# Reviewing an antibody Fv against lactoylglutathione lyase

This site sets several chemical problems on one surface. A positively charged lysine sits near an acidic loop, polar asparagines and glutamines line the helices, and a tryptophan offers a nonpolar patch. A binder has to answer charge in one place and cover greasy surface in another.

The target is lactoylglutathione lyase from Pseudoalteromonas, an enzyme family known for detoxifying methylglyoxal. No binding has been measured here: the structures and every effect on affinity are computed predictions.

Target sequence: MQVDDIRAFVPSKNYQQSQAFYKAFGFELTSVSDTLCLCESGECGFFLQDFYQPQLANNLMLQLSVLDIDEVYSQLRRLNDFNVKYSDITQKPWGKEFSLWGPAGELWQIIEFI

Starting design, heavy and light chains: VH: EVQLVQSGAEVKKPGASVKVSCKASGYDETDYDIYWVRQAPGQGLEWIGEIDPDSDITNFNEKFKSRATLTVDTSTSTAYLELSSLRSEDTAVYYCARDSWFSYWGQGTLVTVSS VL: DIQMTQSPSSLSASVGDRVTITCKASQNIGYAVAWFQQKPGKAPKGLIYSLGPSLSGVPSRFSGSGSGTDFTLTISSLQPEDFATYYCQQLFSRTFTFGQGTKVEIK

Modelled complex:
Amino acid sequence: MQVDDIRAFVPSKNYQQSQAFYKAFGFELTSVSDTLCLCESGECGFFLQDFYQPQLANNLMLQLSVLDIDEVYSQLRRLNDFNVKYSDITQKPWGKEFSLWGPAGELWQIIEFI
Amino acid sequence: EVQLVQSGAEVKKPGASVKVSCKASGYDETDYDIYWVRQAPGQGLEWIGEIDPDSDITNFNEKFKSRATLTVDTSTSTAYLELSSLRSEDTAVYYCARDSWFSYWGQGTLVTVSS
Amino acid sequence: DIQMTQSPSSLSASVGDRVTITCKASQNIGYAVAWFQQKPGKAPKGLIYSLGPSLSGVPSRFSGSGSGTDFTLTISSLQPEDFATYYCQQLFSRTFTFGQGTKVEIK
Repeated sequence: MQVDDIRAFVPSKNYQQSQAFYKAFGFELTSVSDTLCLCESGECGFFLQDFYQPQLANNLMLQLSVLDIDEVYSQLRRLNDFNVKYSDITQKPWGKEFSLWGPAGELWQIIEFI
Repeated sequence: EVQLVQSGAEVKKPGASVKVSCKASGYDETDYDIYWVRQAPGQGLEWIGEIDPDSDITNFNEKFKSRATLTVDTSTSTAYLELSSLRSEDTAVYYCARDSWFSYWGQGTLVTVSS
Repeated sequence: DIQMTQSPSSLSASVGDRVTITCKASQNIGYAVAWFQQKPGKAPKGLIYSLGPSLSGVPSRFSGSGSGTDFTLTISSLQPEDFATYYCQQLFSRTFTFGQGTKVEIK
């Protein structure tokens, strides 16, 4: 089996607000339809969908591996108009990490590996 | 900064209705749902329902669906809970909260139902 | 409706104690749980959403664990300011049901 790509479908409760958040957070958004867009950073991407169920949104966990977690955390703290929550940065044996809960509740583990 | 300011305490007789207001400030109120929760004296928290202020779509706890009405006046950034056919067991502090996280809460409104 | 059953309903503990509060969901909810603290005369405050760790600005002594039907809030070293009532909440269905609460009293 040869695989070209794999992508998650991330829910939104307010699609326009979630699009604005992920764009402000540094993703490039490409519309696929009125209810679906592709969010990309470099060669990585996920789909953002105009679809909300709390059982999906509040049970989805994704990892975002970043090169400079302190810069990402600082950028996140400067964003004011979005419904997101985050933890403090913690040191682990494998690197630094913090949790980010996106606008619909979707959980991102933000990590900078050693 | 985000604030939710609720209307003052109310005393009602059984069978009456009450309308509690929740005025939002510090954010674009059309971007976030408003949730309503109550707490009877000495009791836990009970979810009542939610309203999307942009579409006016509502969802309710089945317990309240027949008696509760949720509305939003976007011109005043104010959400309303109206509860009809009041009974003594409806005596509670009523809270509004913003977003599915329940991140920001109003200060609460005491509604007392007594003869 | 998904019911959330907390235990104990109340407890007394000394400063420095490790305190655990449990919450049982009436069906499998994955990890779609939140924990709140409420002090007398105040609105509830969010502590933990889904999985530990605690939110930024919440003391790191608060942590959450569990999945499926059984969830635990842990206070690793109880402080005097932790006197409050604690609630779990399911985030799996739109009814967003709360537990009955656990009152923590400091000796």

Residues are numbered sequentially along each chain, not by an antibody scheme. In the starting model, heavy Asp33 and Glu50 form salt bridges with target Lys13, and heavy Tyr32 reaches Gln17, Asp81 and Asn83. Heavy Trp101 lies against target Lys85, Trp101 and Gly105. The light chain covers Pro54, Asn58 and Asn59 with its first and third loops, and Tyr86 to Asp88 with its second. This design is the first incumbent.

## Light L55R

Under L55R, in the second light-chain loop, the predicted affinity of this binder moves downward, and the incumbent stays. Leu55 rests on target Lys85 and Trp101; the model finds no reliable placement for Arg55. A likely reason is charge: arginine brings a second positive group towards Lys85 and gives up a nonpolar side chain.

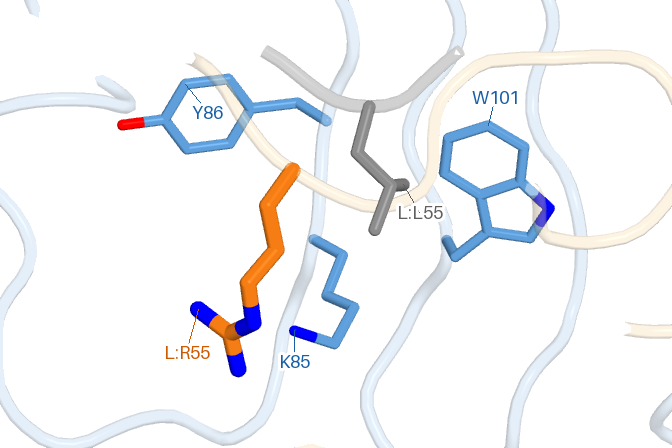
Light L55R, with the old side chain gray, the new one orange and target Lys85, Tyr86 and Trp101 blue, the mutant being laid onto the earlier pose. Here and below, any dashes link polar atoms that lie close in one sampled model; the description keeps to bonds found in a majority of the models.

## Heavy W101L

For the binder in complex with the target, W101L is predicted to be an affinity-neutral change, so the incumbent stays. This residue sits in the third heavy-chain loop. Trp101 touches target Lys85, Trp101 and Gly105; Leu101 keeps the last two and loses Lys85. Leucine is smaller but still nonpolar, which may be why so little changes.

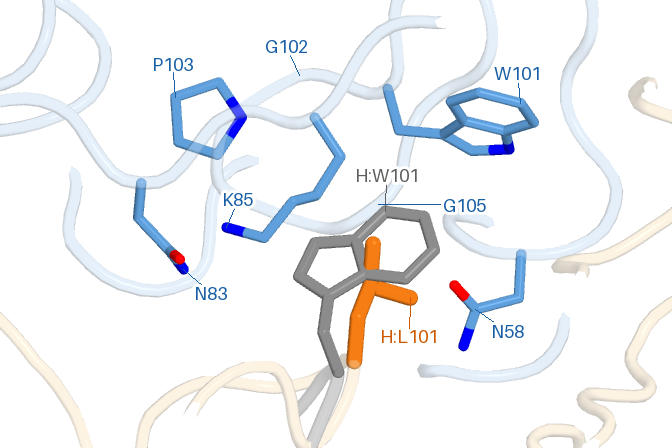
Heavy W101L beside target Asn58, Asn83, Lys85, Trp101, Gly102, Pro103 and Gly105.

## Light A32K with light Y49V

For this double mutant, predicted affinity relative to the incumbent falls, and the incumbent stays. Ala32, in the first light-chain loop, touches target Asn58 and makes a backbone hydrogen bond to Asn59. Tyr49, in the framework, lies against Lys85. Neither replacement is placed with confidence. Valine lacks tyrosine's aromatic ring and lysine adds a charge, but the pair cannot say which substitution costs more.

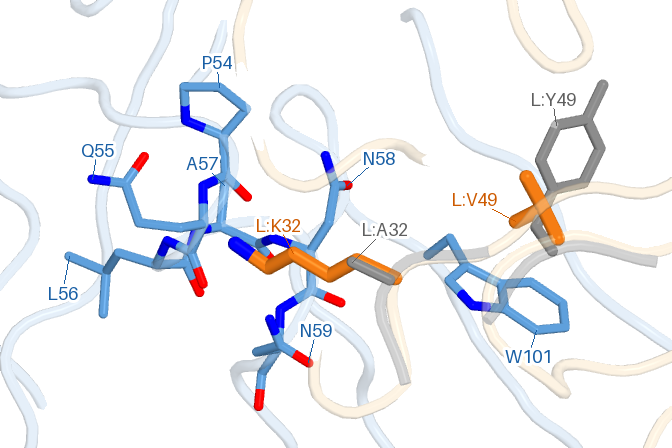
Light A32K and Y49V near target Pro54 to Asn59 and Trp101, laid onto the earlier pose.

## Light Y49I with light L91D

It is through Y49I and L91D that the binder is modified, and its predicted affinity falls; neither is carried forward. Tyr49 again starts against target Lys85. Leu91, in the third light-chain loop, touches Asn58 and hydrogen-bonds to it through its backbone. The model is unsure of both new side chains. Asp91 swaps a nonpolar group for a charged one, a plausible cost, though Y49I may share the blame.

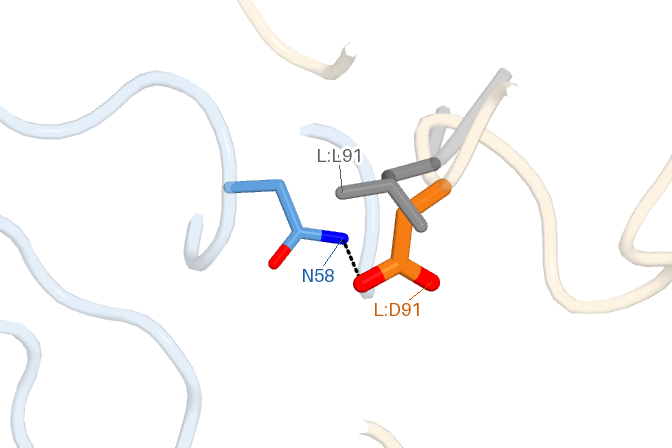
Light L91D and target Asn58.

## Light Y49E with light S56E

The double mutant's affinity probably sinks below that of the incumbent, which is retained. Tyr49 starts against target Lys85. Ser56, in the second light-chain loop, pairs backbone to backbone with Tyr86, touches Tyr86 and Ser87, and hydrogen-bonds to Asp88. Neither glutamate has a dependable position. At 56, a negative charge would come near acidic Asp88, so repulsion is a reasonable inference; the share owed to Y49E is unknown.

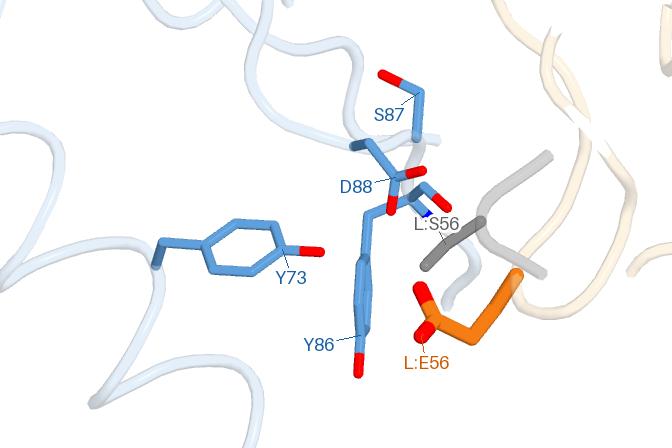
Light S56E near target Tyr73, Tyr86, Ser87 and Asp88, laid onto the earlier pose.

## Heavy Y32Q with heavy E50T

Under Y32Q and E50T, predicted affinity moves downward, and the incumbent holds its place. In the first heavy-chain loop, Tyr32 hydrogen-bonds to target Gln17 and to the backbone of Asp81 and Asn83. In the second, Glu50 forms a salt bridge with Lys13. Both replacements are poorly resolved. Uncharged threonine cannot keep that salt bridge, which probably contributes, but the effects are not separated.

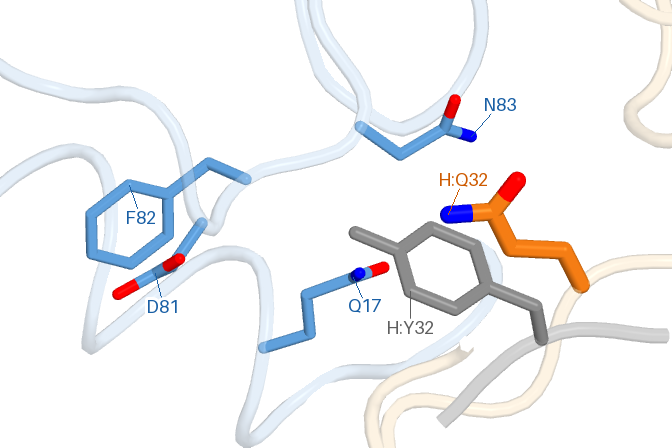
Heavy Y32Q near target Gln17, Asp81, Phe82 and Asn83.

## Heavy D31Y with light Y31I

For the binder in complex with the target, this pair is predicted to be an affinity-enhancing change, and the double mutant becomes the incumbent. Heavy Asp31 gives up a backbone hydrogen bond to target Asn14, while Tyr31 lies against Gln17. Light Ile31 keeps the backbone hydrogen bond to Asn59 that Tyr31 made and adds side-chain contact with it. Heavy Tyr32 loses its contacts with Gln17 and its hydrogen bond to the backbone of Asn83. The added side-chain contacts may outweigh those losses, but credit belongs to the pair.

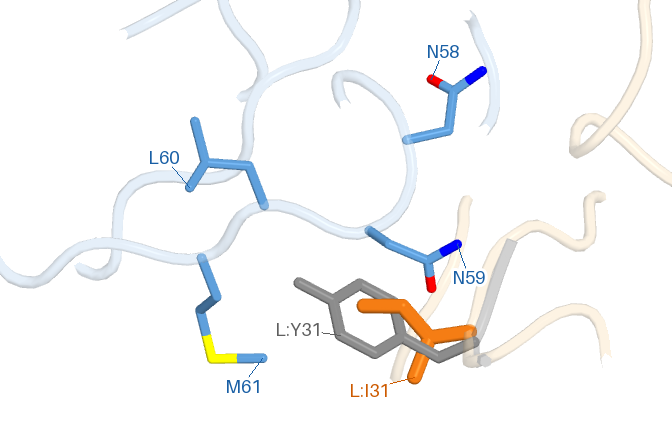
Light Y31I near target Asn58, Asn59, Leu60 and Met61.

## Heavy W101E

For W101E, predicted affinity relative to the incumbent falls steeply, and the substitution is dropped. In this incumbent, Trp101 hydrogen-bonds to target Asn58 and rests on Gly105. Glu101 has no trustworthy placement. Leucine was tolerated here in the starting design, so the likely problem is trading a nonpolar side chain for a charged one, not simply losing the tryptophan.

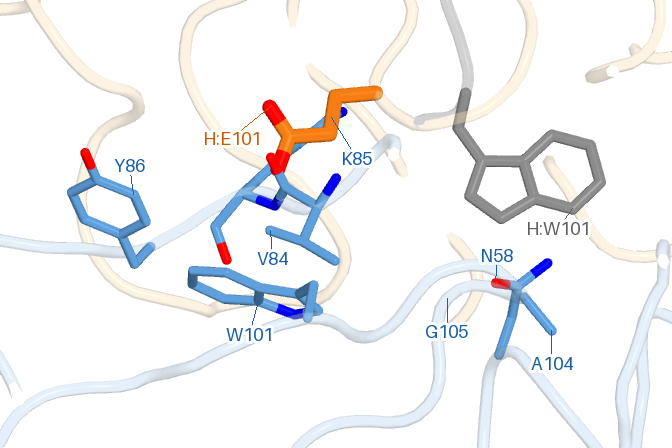
Heavy W101E near target Asn58, Val84 to Tyr86, Trp101, Ala104 and Gly105, laid onto the earlier pose.

## Light R94D

It is through R94D that the binder is modified, and its predicted affinity holds steady; the incumbent is unchanged. In the third light-chain loop, Arg94 touches target Tyr52 and Pro54 but sits close to Lys13, positive against positive. Asp94 keeps only a slight contact with Pro54. Removing the like charge may offset the lost contact. Elsewhere, heavy Tyr104 gains contacts with Asn83 as heavy Asp99 loses its own.

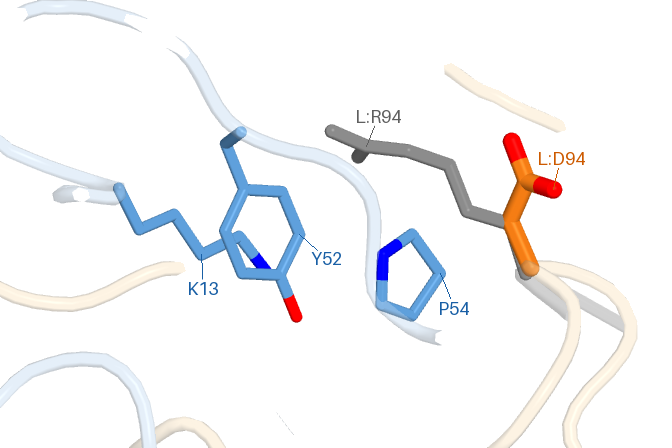
Light R94D near target Lys13, Tyr52 and Pro54.

## Light S93K

The S93K mutant's affinity probably sinks below that of the incumbent, which stays. Ser93, next to Arg94, makes only marginal contact with target Pro54, and Lys93 cannot be placed confidently. With so little contact to lose, the modelled contacts do not explain the drop; adding positive charge on a side of the interface that already holds Lys13 is one possible cause.

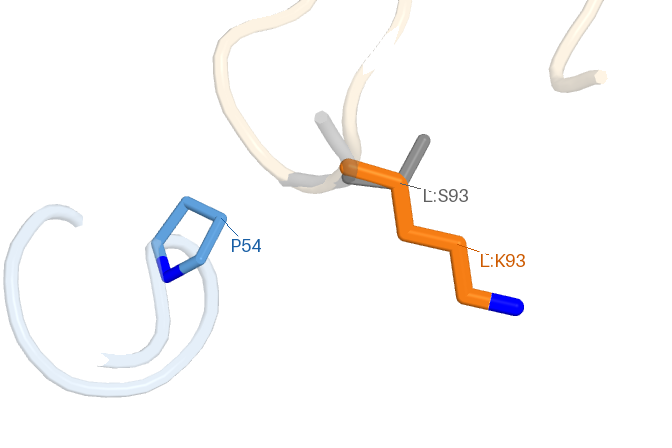
Light S93K and target Pro54.

## Heavy E50Y with light L55W

Under E50Y and L55W, predicted affinity moves sharply downward, and neither is kept. Glu50 starts in its salt bridge with target Lys13, and Leu55 starts against target Trp101. Neither aromatic replacement settles into a clear position. Tyrosine cannot replace glutamate's negative charge, a probable part of the loss. Whether tryptophan at 55 is harmful by itself remains open.

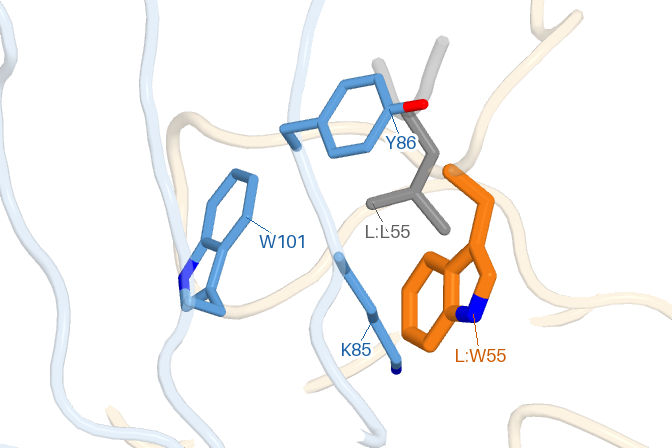
Light L55W near target Lys85, Tyr86 and Trp101, laid onto the earlier pose.

## Light L51G with light P53V

For the binder in complex with the target, this pair is predicted to be an affinity-enhancing change, and it becomes the incumbent. Both residues lie in the second light-chain loop. Leu51 touches target Met61; Gly51 keeps just a faint contact with Leu107. Pro53 touches Ser87, whereas Val53 lies against Ser99 and Trp101. Nonpolar valine meeting tryptophan plausibly helps, though the two substitutions are never separated. Heavy Tyr32 also gains contacts with Asp81 and Phe82.

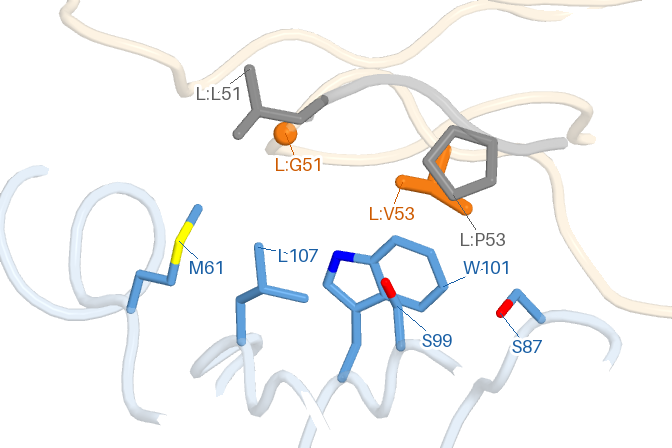
Light L51G and P53V near target Met61, Ser87, Ser99, Trp101 and Leu107.

## Heavy Y35D

For Y35D, predicted affinity relative to the incumbent rises, and this mutant takes over. Tyr35, in the first heavy-chain loop, hydrogen-bonds to target Lys13; Asp35 makes no lasting contact with the target. The gains lie elsewhere: heavy Thr30 bonds through its backbone to Asn14, heavy Tyr31 reaches Gln16, and heavy Arg98 forms a salt bridge with Asp81. Heavy Asp54 and Ser100 each lose a hydrogen bond. A negative charge in the neighborhood of Lys13 may also help, but this is only an inference.

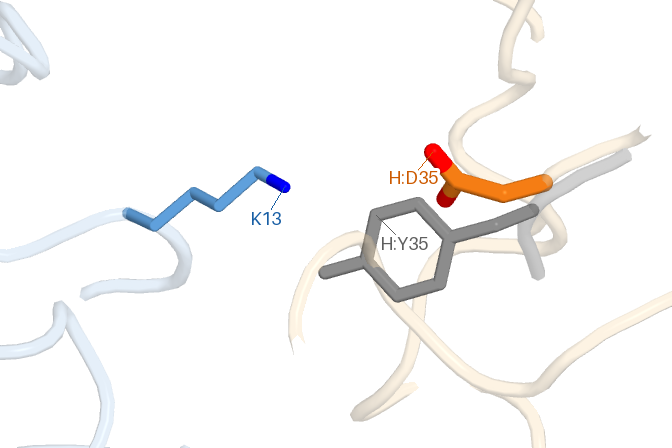
Heavy Y35D and target Lys13.

## Heavy W101L with light G52F

It is through W101L and G52F that the binder is modified, and its predicted affinity falls; the incumbent stays. Leu101 keeps target Lys85 and Trp101 but loses Gly105. Light Gly52 makes no stable contact, while Phe52 lies against Met61. That new nonpolar contact does not rescue the mutant. Heavy Tyr31 loses Gln16 and its backbone hydrogen bond to Gln17, but the contacts do not show which substitution is responsible.

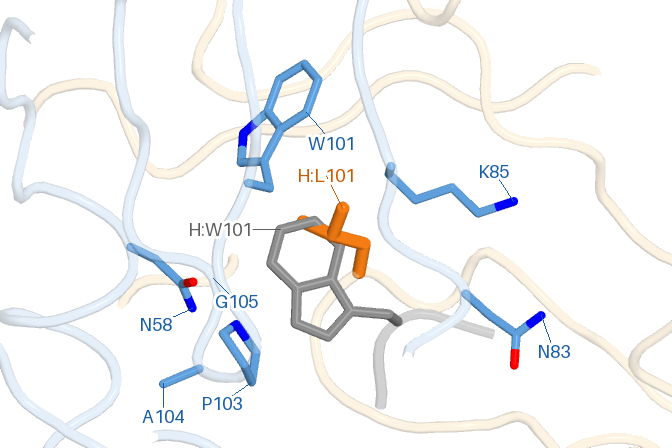
Heavy W101L near target Asn58, Asn83, Lys85, Trp101, Pro103, Ala104 and Gly105.

## Heavy W101L with light L91N

The double mutant's affinity probably sinks far below that of the incumbent, which is kept. Trp101 lies against target Lys85, Trp101 and Gly105; Leu101 now only grazes Gly102 and Gly105. Light Asn91 retains both the contact and the backbone hydrogen bond that Leu91 makes with Asn58. The heavy chain also loses the Arg98 salt bridge with Asp81 and Tyr31's contacts with Gln16 and backbone bond to Gln17. Weaker nonpolar contact at 101 probably matters, but L91N is not cleared.

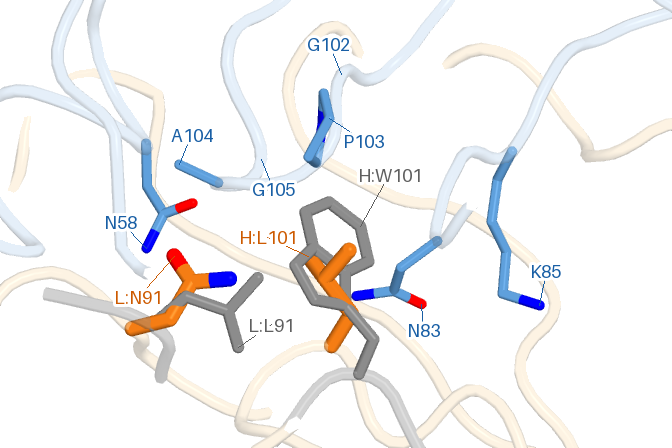
Heavy W101L and light L91N near target Asn58, Asn83, Lys85 and Gly102 to Gly105.

## Heavy Y32E with heavy W101N

Under Y32E and W101N, predicted affinity drops a long way, and the incumbent stays. Tyr32 hydrogen-bonds to target Asp81 and to the backbone of Asp81, Phe82 and Asn83; heavy Trp101 covers Lys85, Trp101 and Gly105. Both replacements lack lasting contact, and the whole binding pose shifts. Glutamate near acidic Asp81 suggests repulsion, but the pair leaves the blame shared.

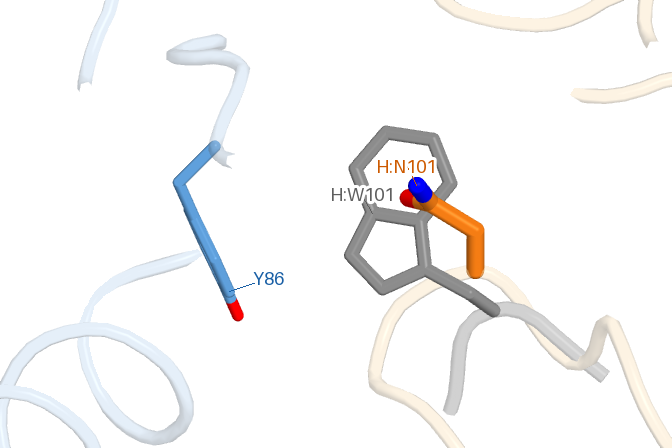
Heavy W101N and target Tyr86, with the old binder laid onto the new pose.

## Light I31D

For the binder in complex with the target, I31D is predicted to be a strongly affinity-reducing change, and it is not adopted. Ile31 touches target Asn59 and hydrogen-bonds to it through its backbone. Asp31 has no confident placement. The likely cost is exchanging a nonpolar side chain for a charged one.

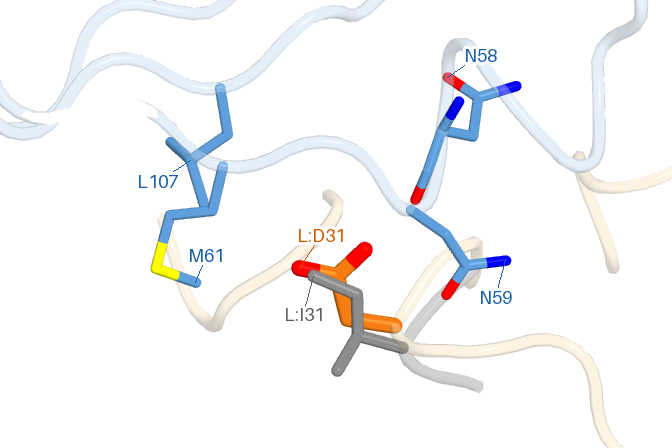
Light I31D near target Asn58, Asn59, Met61 and Leu107, laid onto the earlier pose.

## Heavy Y31G with heavy W101F

For this double mutant, predicted affinity relative to the incumbent stays level, so the incumbent is retained. Tyr31 touches target Gln16 and Gln17; Gly31 has only slight contact with Asn14 and Gln17. Phe101 keeps all three of Trp101's partners and adds Asn83 and Val84. Phenylalanine preserves a nonpolar aromatic group, which may balance the contact lost at 31.

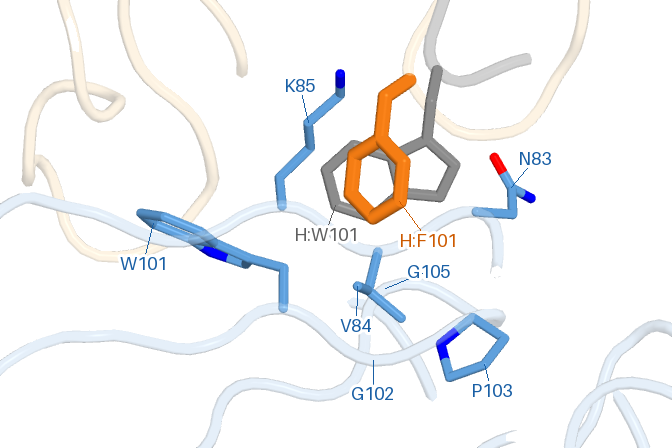
Heavy W101F near target Asn83 to Lys85 and Trp101 to Gly105.

## The design that stands

The best design is the Y35D mutant, which also carries heavy D31Y and light Y31I, L51G and P53V. Its predicted affinity is far better than that of the starting design, and its modelled interface is confident.

Final design, heavy and light chains: VH: EVQLVQSGAEVKKPGASVKVSCKASGYDETYYDIDWVRQAPGQGLEWIGEIDPDSDITNFNEKFKSRATLTVDTSTSTAYLELSSLRSEDTAVYYCARDSWFSYWGQGTLVTVSS VL: DIQMTQSPSSLSASVGDRVTITCKASQNIGIAVAWFQQKPGKAPKGLIYSGGVSLSGVPSRFSGSGSGTDFTLTISSLQPEDFATYYCQQLFSRTFTFGQGTKVEIK

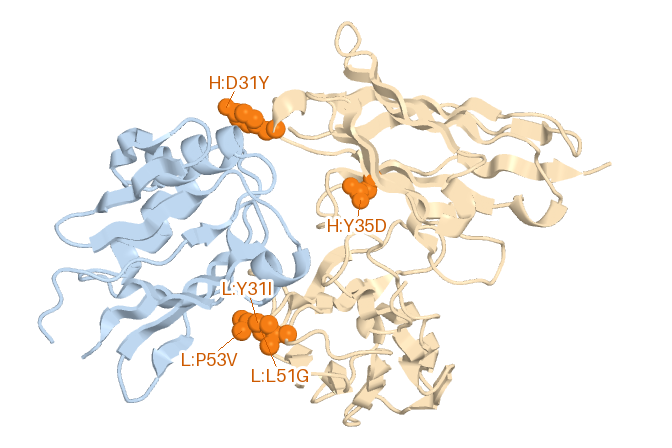
The whole final complex, with the target pale blue, the binder pale orange and side chains that differ from the start shown as orange spheres.

## What this target wants from a binder

The predictions favor negative charge around target Lys13. Heavy Asp33, Glu50 and Asp99 all form salt bridges with it in the final model, and both mutants that remove Glu50 fall, though each carries a second substitution. Heavy Asp35 helps without a lasting contact of its own.

Heavy 101 wants a nonpolar side chain, preferably aromatic. Leucine alone is neutral in the starting design, but both later pairs containing it fall; phenylalanine, paired with Y31G, holds level. Glutamate alone is severely damaging. Heavy Tyr32 looks worth keeping for its hydrogen bonds to the acidic loop, although it is never tested alone.

On the light chain, the predictions favor isoleucine at 31, which arrives alongside heavy D31Y, and leucine at 55; they warn against aspartate at 31 and arginine at 55. Valine at 53 is favored together with glycine at 51. Tyr49, Ser56 and Leu91 are best left alone, with the caution that they change only in pairs. Lysine at 93 is best avoided, while position 94 tolerates arginine or aspartate. Above all, the predictions favor keeping negative charge near Lys13 and keeping charge of either sign out of the nonpolar contacts.